Biochemist: The target is Spore-associated protein A from Streptantibioticus silvisoli, with this sequence: MRTSVFSVLRGGAVVTAVLASAGLALPQAAGAATPASAPAAATAVAAAPVVHRLAATAPKVVAPATSYGCAGSQIDTYNVKLSSGAVWGVVHLYYDAATRDNCAVNVKTTAGGYGTSTWTTVDLSSSSSGQHSDDGYYTEYAGPVSVYAPSECVAITASVGSGTSVAKLNTGNVHCG

The starting minibinder is: GLFDEDYSPEERKRAFEDFLENKDSYSKSDRKRIIRAFDSYAQELAERASLGSSSREDSIAKFIGRKMLRYLDKYGDDQ

Predicted starting complex, target first:
Amino acid sequence: MRTSVFSVLRGGAVVTAVLASAGLALPQAAGAATPASAPAAATAVAAAPVVHRLAATAPKVVAPATSYGCAGSQIDTYNVKLSSGAVWGVVHLYYDAATRDNCAVNVKTTAGGYGTSTWTTVDLSSSSSGQHSDDGYYTEYAGPVSVYAPSECVAITASVGSGTSVAKLNTGNVHCG
Amino acid sequence: GLFDEDYSPEERKRAFEDFLENKDSYSKSDRKRIIRAFDSYAQELAERASLGSSSREDSIAKFIGRKMLRYLDKYGDDQ
């Protein structure tokens, strides 16, 4: 039973480090970013996944950055929202008439922690291709994800999480042409 | 607690699974604290996995993120 001391954490600060103790879950661990996790998100640029690095390093005027790796033209956008209505991400949907692929990205807003590593997801599905997904702890966006959808519906789900809050999108079937 | 640095990523994954299975043994405020701690851990684990090119750690971070999303979808407050 390493518990107790476990409780502690070692030290100090518990640094709080993580806390607990017996109870294992200390208030501090649950209540705040521990020092170990606090603001690491702002410095995560060097550690960002490939998707994050593309977004972080590309000049704003570089062409692929505006489509986030999707081909074709943007045909719609959808808000990824908390139940309060706060928008933490925007899904951009693209269609490439040459391939008949649909492609989606979920781009975080400032309110959703753009620049901070948080759980970020996008799923795109069609009856022809099933579901293609991208999920991870991303600083800027999730995606691109593409499916073949000639004259058929696509469906999108997406999320942006932070702590105990999750903004969500579920379009159901859209673009059924 | 659960996030003491003496634990491996695999041990932390198991601790998270045990929490999810026994969630009713915790007060609401303790559940929130535990979820925030696992979110913070998974953020750091994903960063380490990227820097070290570790697919195993990346998989564990994504596992935590996916399960946490499902938990919050059922039981979370979004405000």

Structural biologist: Every structure and binding effect we discuss is inferred by computation, not observed in an experiment.

Biochemist: The first step changes the binder by Phe3→Ala + Gln43→Trp. What happens?

Structural biologist: Phe3, in a loop, has no lasting target contact. Gln43, on helix 2, lies against the target's Ser117 and Tyr137 and hydrogen-bonds to the Ser117 backbone. The variant ranks far worse, with no reliable placement on the target. Tryptophan may be too bulky for that polar contact, though losing Phe3 could also matter.

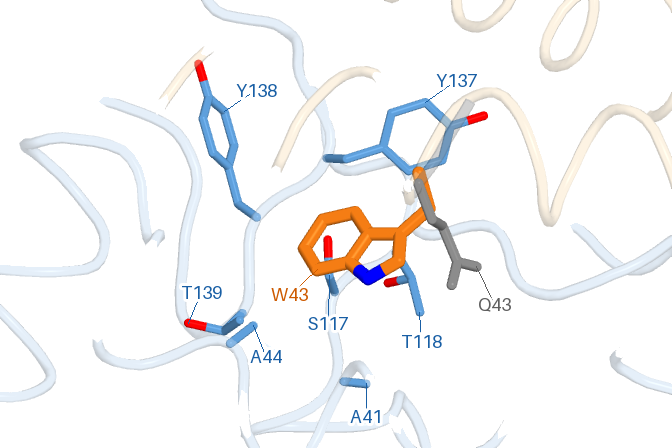
Gln43→Trp overlaid on the earlier pose near target Ser117 and Tyr137, with the old side chain gray, the new one orange and target residues blue. Throughout, dashed lines are the polar contacts of just the one model drawn; the text follows the consensus of the predictions, so the two can differ.

Biochemist: Back on the starting design, what about Arg36→Lys + Ala61→Ile?

Structural biologist: Arg36, on helix 2, rests on the target's Thr164, while Ala61, on helix 3, grazes its Trp119 and Tyr137. This pair ranks worse. Lys36 still meets Thr164 and Ile61 presses on Tyr137, but the binder shifts. It gains contacts with target Ser117 and Asp135, while its Leu69 leaves Trp119 and its Asp78 loses a hydrogen bond to the target's Ser83 backbone. The larger isoleucine may nudge helix 3 out of place.

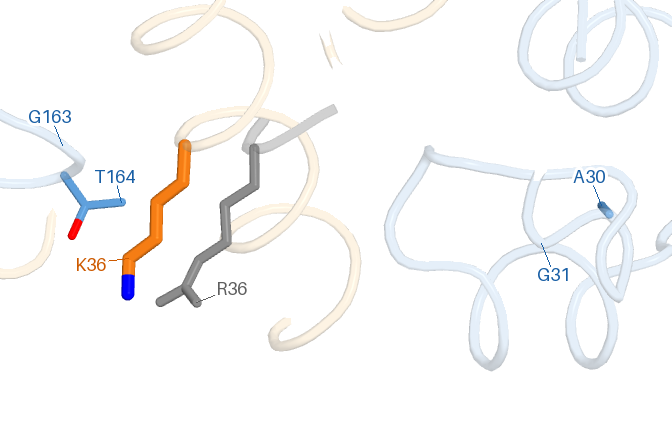
Arg36→Lys beside the target's Gly163 and Thr164.

Biochemist: And Asp6→Ser + Leu72→Phe?

Structural biologist: Asp6, in a loop, only brushes the target's Arg10. Leu72, on helix 3, sits against its Thr164 and Val166. The result ranks far worse, and no dependable complex emerges. A rigid ring may fit that patch less well than leucine, but the two changes aren't separated.

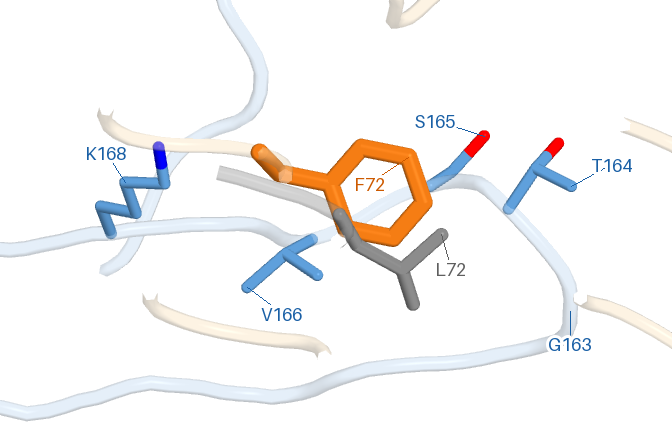
Leu72→Phe near the target's Thr164 and Val166.

Biochemist: How does Arg66→Val + Asp73→Glu fare?

Structural biologist: Both sit on helix 3. Arg66 lies against the target's Trp119 and forms a salt bridge with its Asp135, and Asp73 pairs with its Lys168. The design ranks far worse and has no convincing pose. Valine cannot make a salt bridge and suits helices poorly, so it is the likelier cause, although glutamate's extra length could also disturb the other pair.

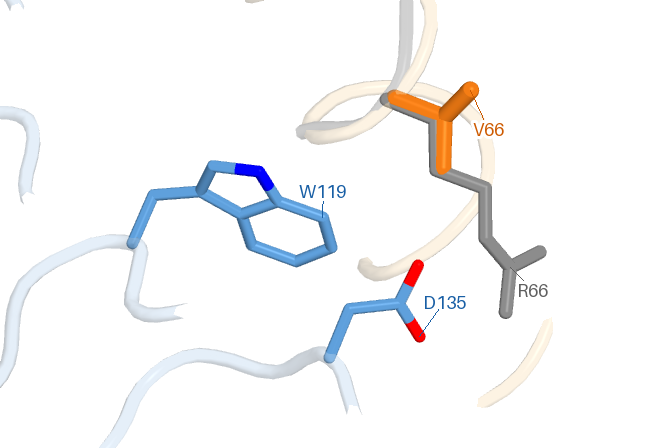
Arg66→Val overlaid on the earlier pose, with target Trp119 and Asp135.

Biochemist: What comes of Leu2→Tyr + Gln43→Tyr?

Structural biologist: Leu2 is a loop residue with no regular target contact, and Gln43 is the hydrogen-bond partner of the target's Ser117. This ranks far worse, again without a trustworthy placement. Both aromatics tried at 43 go the same way, suggesting a need for a slim polar side chain, though each comes with another change.

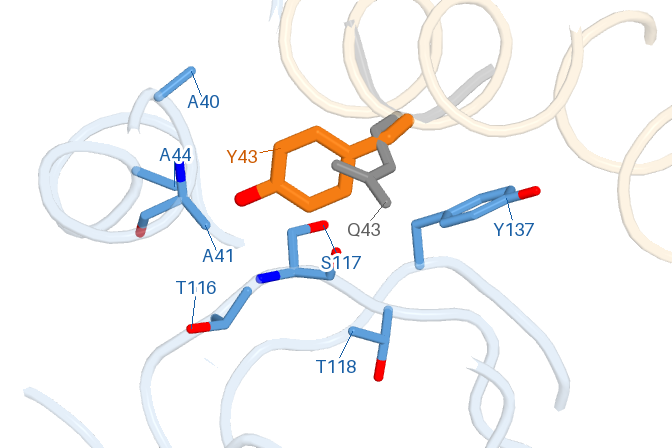
Gln43→Tyr overlaid on the earlier pose, near target Ser117 and Tyr137.

Biochemist: Suppose we take Arg36→Lys + Leu72→Ile.

Structural biologist: Both original residues touch the target's Thr164, and Leu72 also reaches its Val166. Conservative as the changes look, the variant ranks far worse. Ile72 keeps both neighbors, Lys36 moves to target Gly163, and the shifted binder again loses the bond from Asp78 to the target's Ser83 backbone. Such small differences hardly explain the drop, but Lys36 is common to two poorer variants.

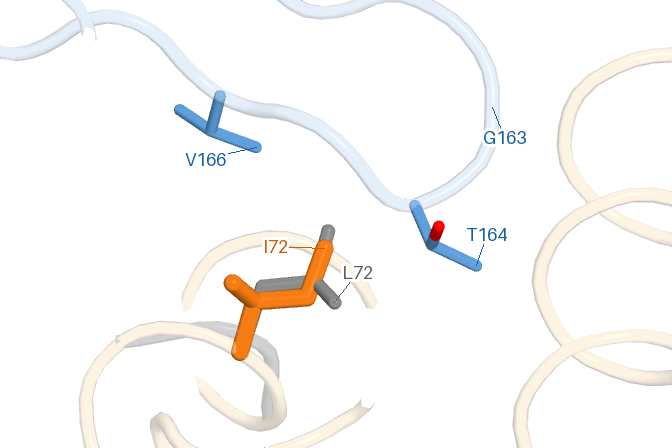
Leu72→Ile near target Thr164 and Val166, with the old binder overlaid on the new pose.

Biochemist: What does Lys32→Arg + Leu69→His do?

Structural biologist: Lys32, on helix 2, leans on the target's Thr164. Leu69, on helix 3, contacts its Trp119 and Val166. This one ranks better and becomes the best design so far, so both changes carry forward. In a different pose, Arg32 adds a hydrogen bond to Thr164, and His69 keeps both of leucine's partners. Arginine's several donor groups may suit the threonine, and histidine's flat ring the tryptophan, but neither can claim the gain alone.

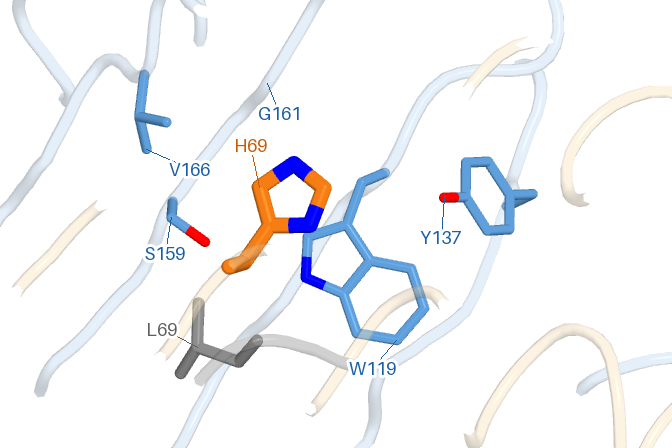
Leu69→His beside the target's Trp119 and Val166.

Biochemist: Building on that, what about Ala46→Met + Arg66→Gln?

Structural biologist: Ala46, on helix 2, sits against the target's Tyr137, and Arg66 still pairs with its Asp135. The outcome ranks far worse. The binder repositions, with Met46 spreading over target Gly136, Tyr137 and Tyr138, and Gln66 keeping only Trp119. The added packing apparently cannot replace the salt bridge, or methionine itself pushes the helix away.

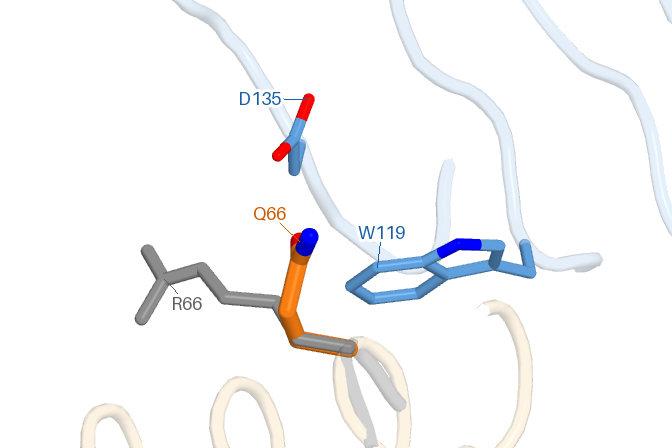
Arg66→Gln near target Trp119 and Asp135, with the old binder overlaid on the new pose.

Biochemist: And Asp6→Ala + Lys62→Phe?

Structural biologist: Asp6 now has no persistent target contact, while Lys62, on helix 3, rests on the target's Gly136. The pair ranks far worse and leaves the pose unresolved. Position 62 is near the target's acidic Asp135, so trading a flexible positive side chain for a hydrophobic ring probably hurts.

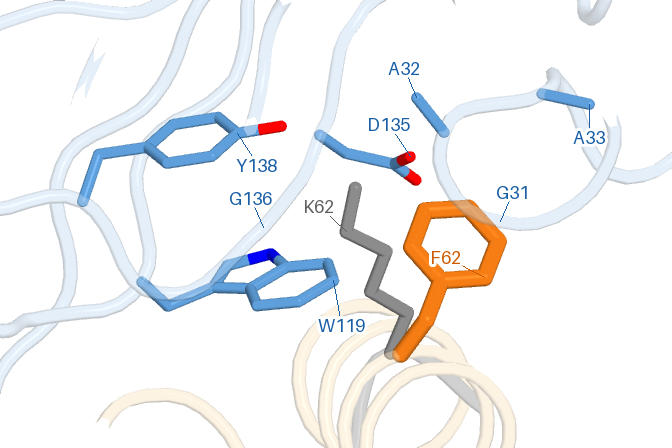
Lys62→Phe overlaid on the earlier pose, near target Asp135, Gly136 and Tyr138.

Biochemist: How about Asp39→Asn + Ala46→Glu?

Structural biologist: Asp39, on helix 2, hydrogen-bonds to the target's Tyr137 and to its Gly163 backbone. Ala46 touches the same tyrosine. With no credible pose, this design ranks far worse. Neutral asparagine may accept those bonds less well, and glutamate brings bulk and charge where a methyl group sufficed. Either could be responsible.

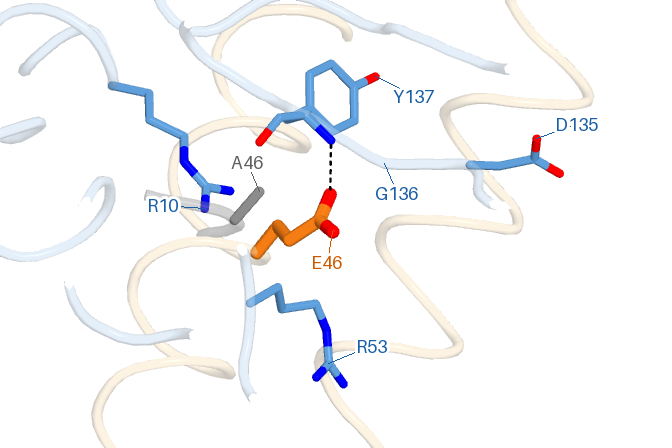
Ala46→Glu near the target's Asp135, Gly136 and Tyr137.

Biochemist: What happens with Tyr41→Trp + Gly65→Val?

Structural biologist: Tyr41, on helix 2, just skims the target's Phe6. Gly65, on helix 3, lightly touches its Trp119 and Tyr137. The variant ranks far worse, and its placement is uncertain. Having no side chain may let glycine bring the helix close to those rings, where valine would crowd them, though the larger residue at 41 could contribute.

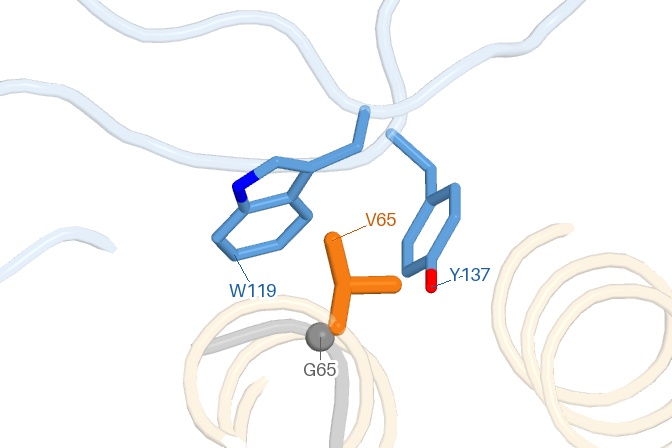
Gly65→Val overlaid on the earlier pose, with target Trp119 and Tyr137.

Biochemist: Where does Asp39→Glu + Gln79→Asn land?

Structural biologist: Asp39 links the target's Tyr137 and Gly163, while Gln79, at the binder's tail, makes no stable contact. It ranks worse. In the altered pose, Glu39 bonds to Tyr137 and lies against it but loses Gly163, and Asn79 stays free. Aspartate's shorter reach seems better matched to holding both partners.

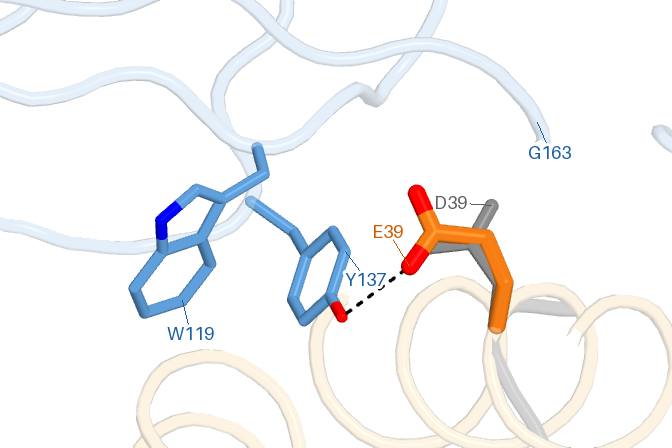
Asp39→Glu near target Tyr137 and Gly163, with the old binder overlaid on the new pose.

Biochemist: And Gly52→Val + Arg66→Leu?

Structural biologist: Gly52, on helix 2, is not regularly in contact, whereas Arg66 engages the target's Trp119 and Asp135. This step ranks worse. The pose changes, Val52 remains off the target, and Leu66 touches both of arginine's partners without a salt bridge. Hydrophobic packing appears to do only part of arginine's job.

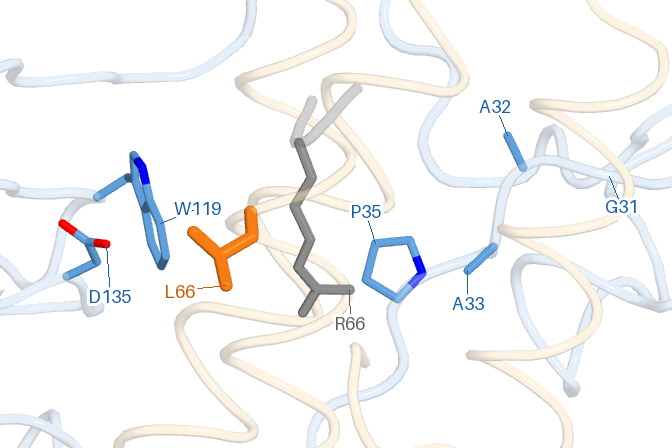
Arg66→Leu beside the target's Trp119 and Asp135.

Biochemist: What about Tyr41→Phe + Arg66→Trp?

Structural biologist: Tyr41 has only its glancing contact with the target's Phe6, and Arg66 has its charge pair with target Asp135. The design ranks far worse, and no pose is well supported. All four replacements at 66 remove the positive charge and all appear in poorer designs, which points to the salt bridge, although none is tested alone.

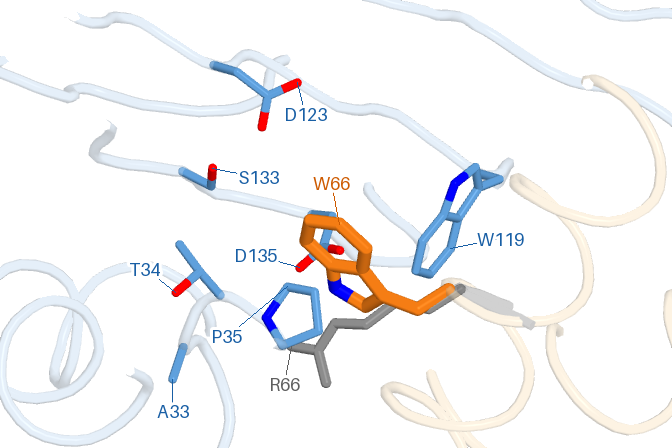
Arg66→Trp overlaid on the earlier pose, near target Trp119 and Asp135.

Biochemist: How does Lys62→Arg + Met68→Arg turn out?

Structural biologist: Both are on helix 3, where Lys62 touches the target's Gly136 and Met68 scarcely reaches its Tyr137. The pair ranks better and is kept as the best design so far. The binder settles differently, with Arg62 hydrogen-bonding to the target's Tyr138 and Asp135 backbone. Arg68 lies on target Gly161 and bonds to the backbone of Gly163 and Ser165. Long side chains with several donors plausibly suit these exposed backbone oxygens, though each one's share is unknown.

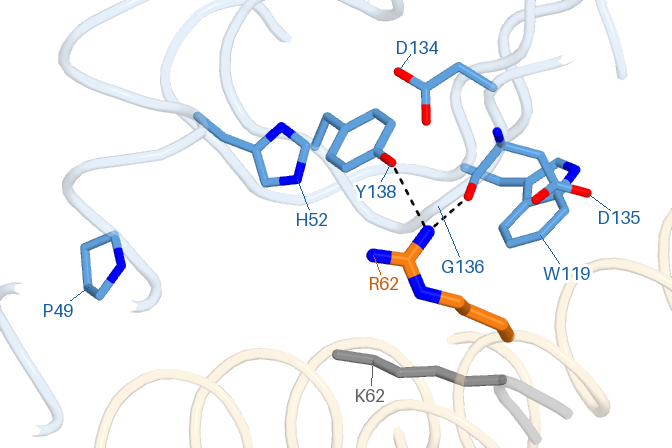
Lys62→Arg near the target's Asp135, Gly136 and Tyr138.

Biochemist: From there, what does Phe3→Leu + Leu51→Ala do?

Structural biologist: Phe3 now grazes the target's Ala17 and Ser21, and Leu51, on helix 2, has no consistent contact. The variant ranks about the same, and the changes are not kept. The pose shifts, and neither new residue holds on to the target, so these side chains probably contribute little to the interface.

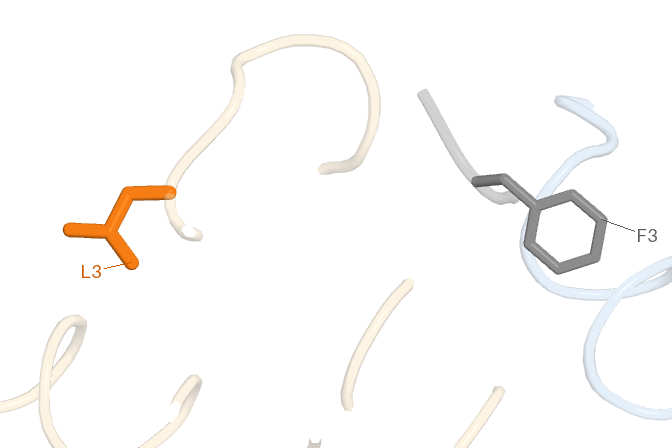
Phe3→Leu with the old binder overlaid on the new pose and no target residue close enough to draw.

Biochemist: And Arg32→Ser + Glu47→His?

Structural biologist: Arg32 touches and hydrogen-bonds to the target's Thr164, while Glu47, also on helix 2, brushes its Ser117. This combination ranks far worse. In a changed pose, Ser32 hardly reaches Thr164 and His47 only skims target Leu9. Serine is probably too short to replace arginine, though histidine may share the blame.

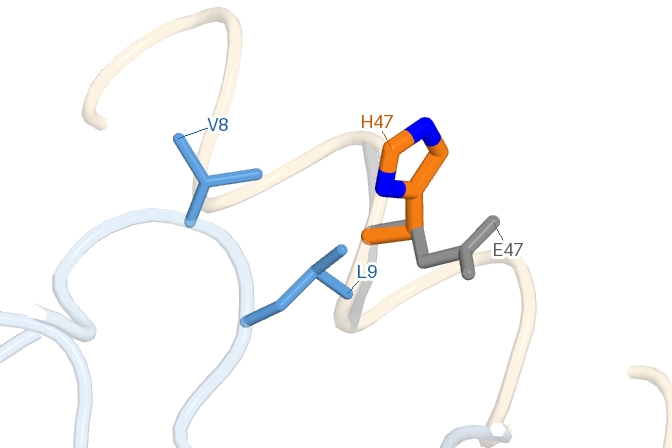
Glu47→His near target Val8 and Leu9, with the old binder overlaid on the new pose.

Biochemist: Which design comes out best overall?

Structural biologist: The one with Lys32→Arg + Lys62→Arg + Met68→Arg + Leu69→His. It ranks far better than the start, and its interface is predicted with confidence. Its sequence is: GLFDEDYSPEERKRAFEDFLENKDSYSKSDRRRIIRAFDSYAQELAERASLGSSSREDSIARFIGRKRHRYLDKYGDDQ

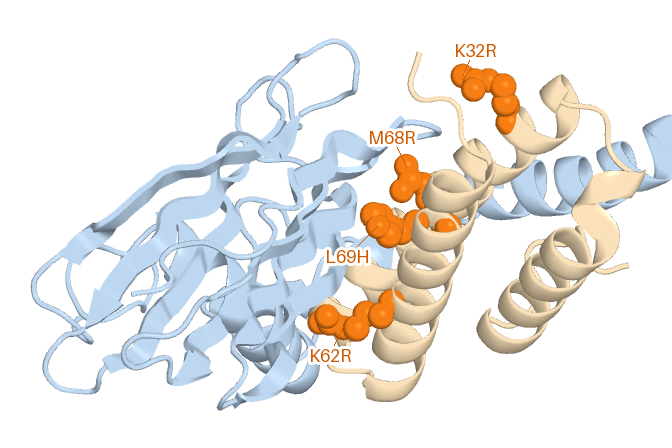
The whole final complex, with the target pale blue, the binder pale orange and the side chains that differ from the start as orange spheres.

Biochemist: So what does this target want from a binder?

Structural biologist: The predictions favor two helices laid across the target's Trp119 and Tyr137, with polar anchors around them. On helix 2, that means Arg32 and Arg36 at target Thr164, a short acidic Asp39 linking target Tyr137 and Gly163, and a slim Gln43 and small Ala46 against that tyrosine. The binder's Ile34, Ala37, Phe38 and Tyr41 also cover the target's hydrophobic Val15, Leu19 and Ala22, a patch these steps hardly probe.

On helix 3, they favor Arg62 and Arg68 donating hydrogen bonds to the target's backbone, Arg66 paired with its Asp135, and Asp73 with its Lys168. His69 rests on target Trp119, and Leu72 on target Thr164 and Val166.

Since every step pairs two changes, the cautions are inferences. The predictions argue against removing the charge at binder position 66, shortening 32 or 36, altering Asp39, enlarging 46 or 65, and putting aromatic rings at 43, 62 or 72.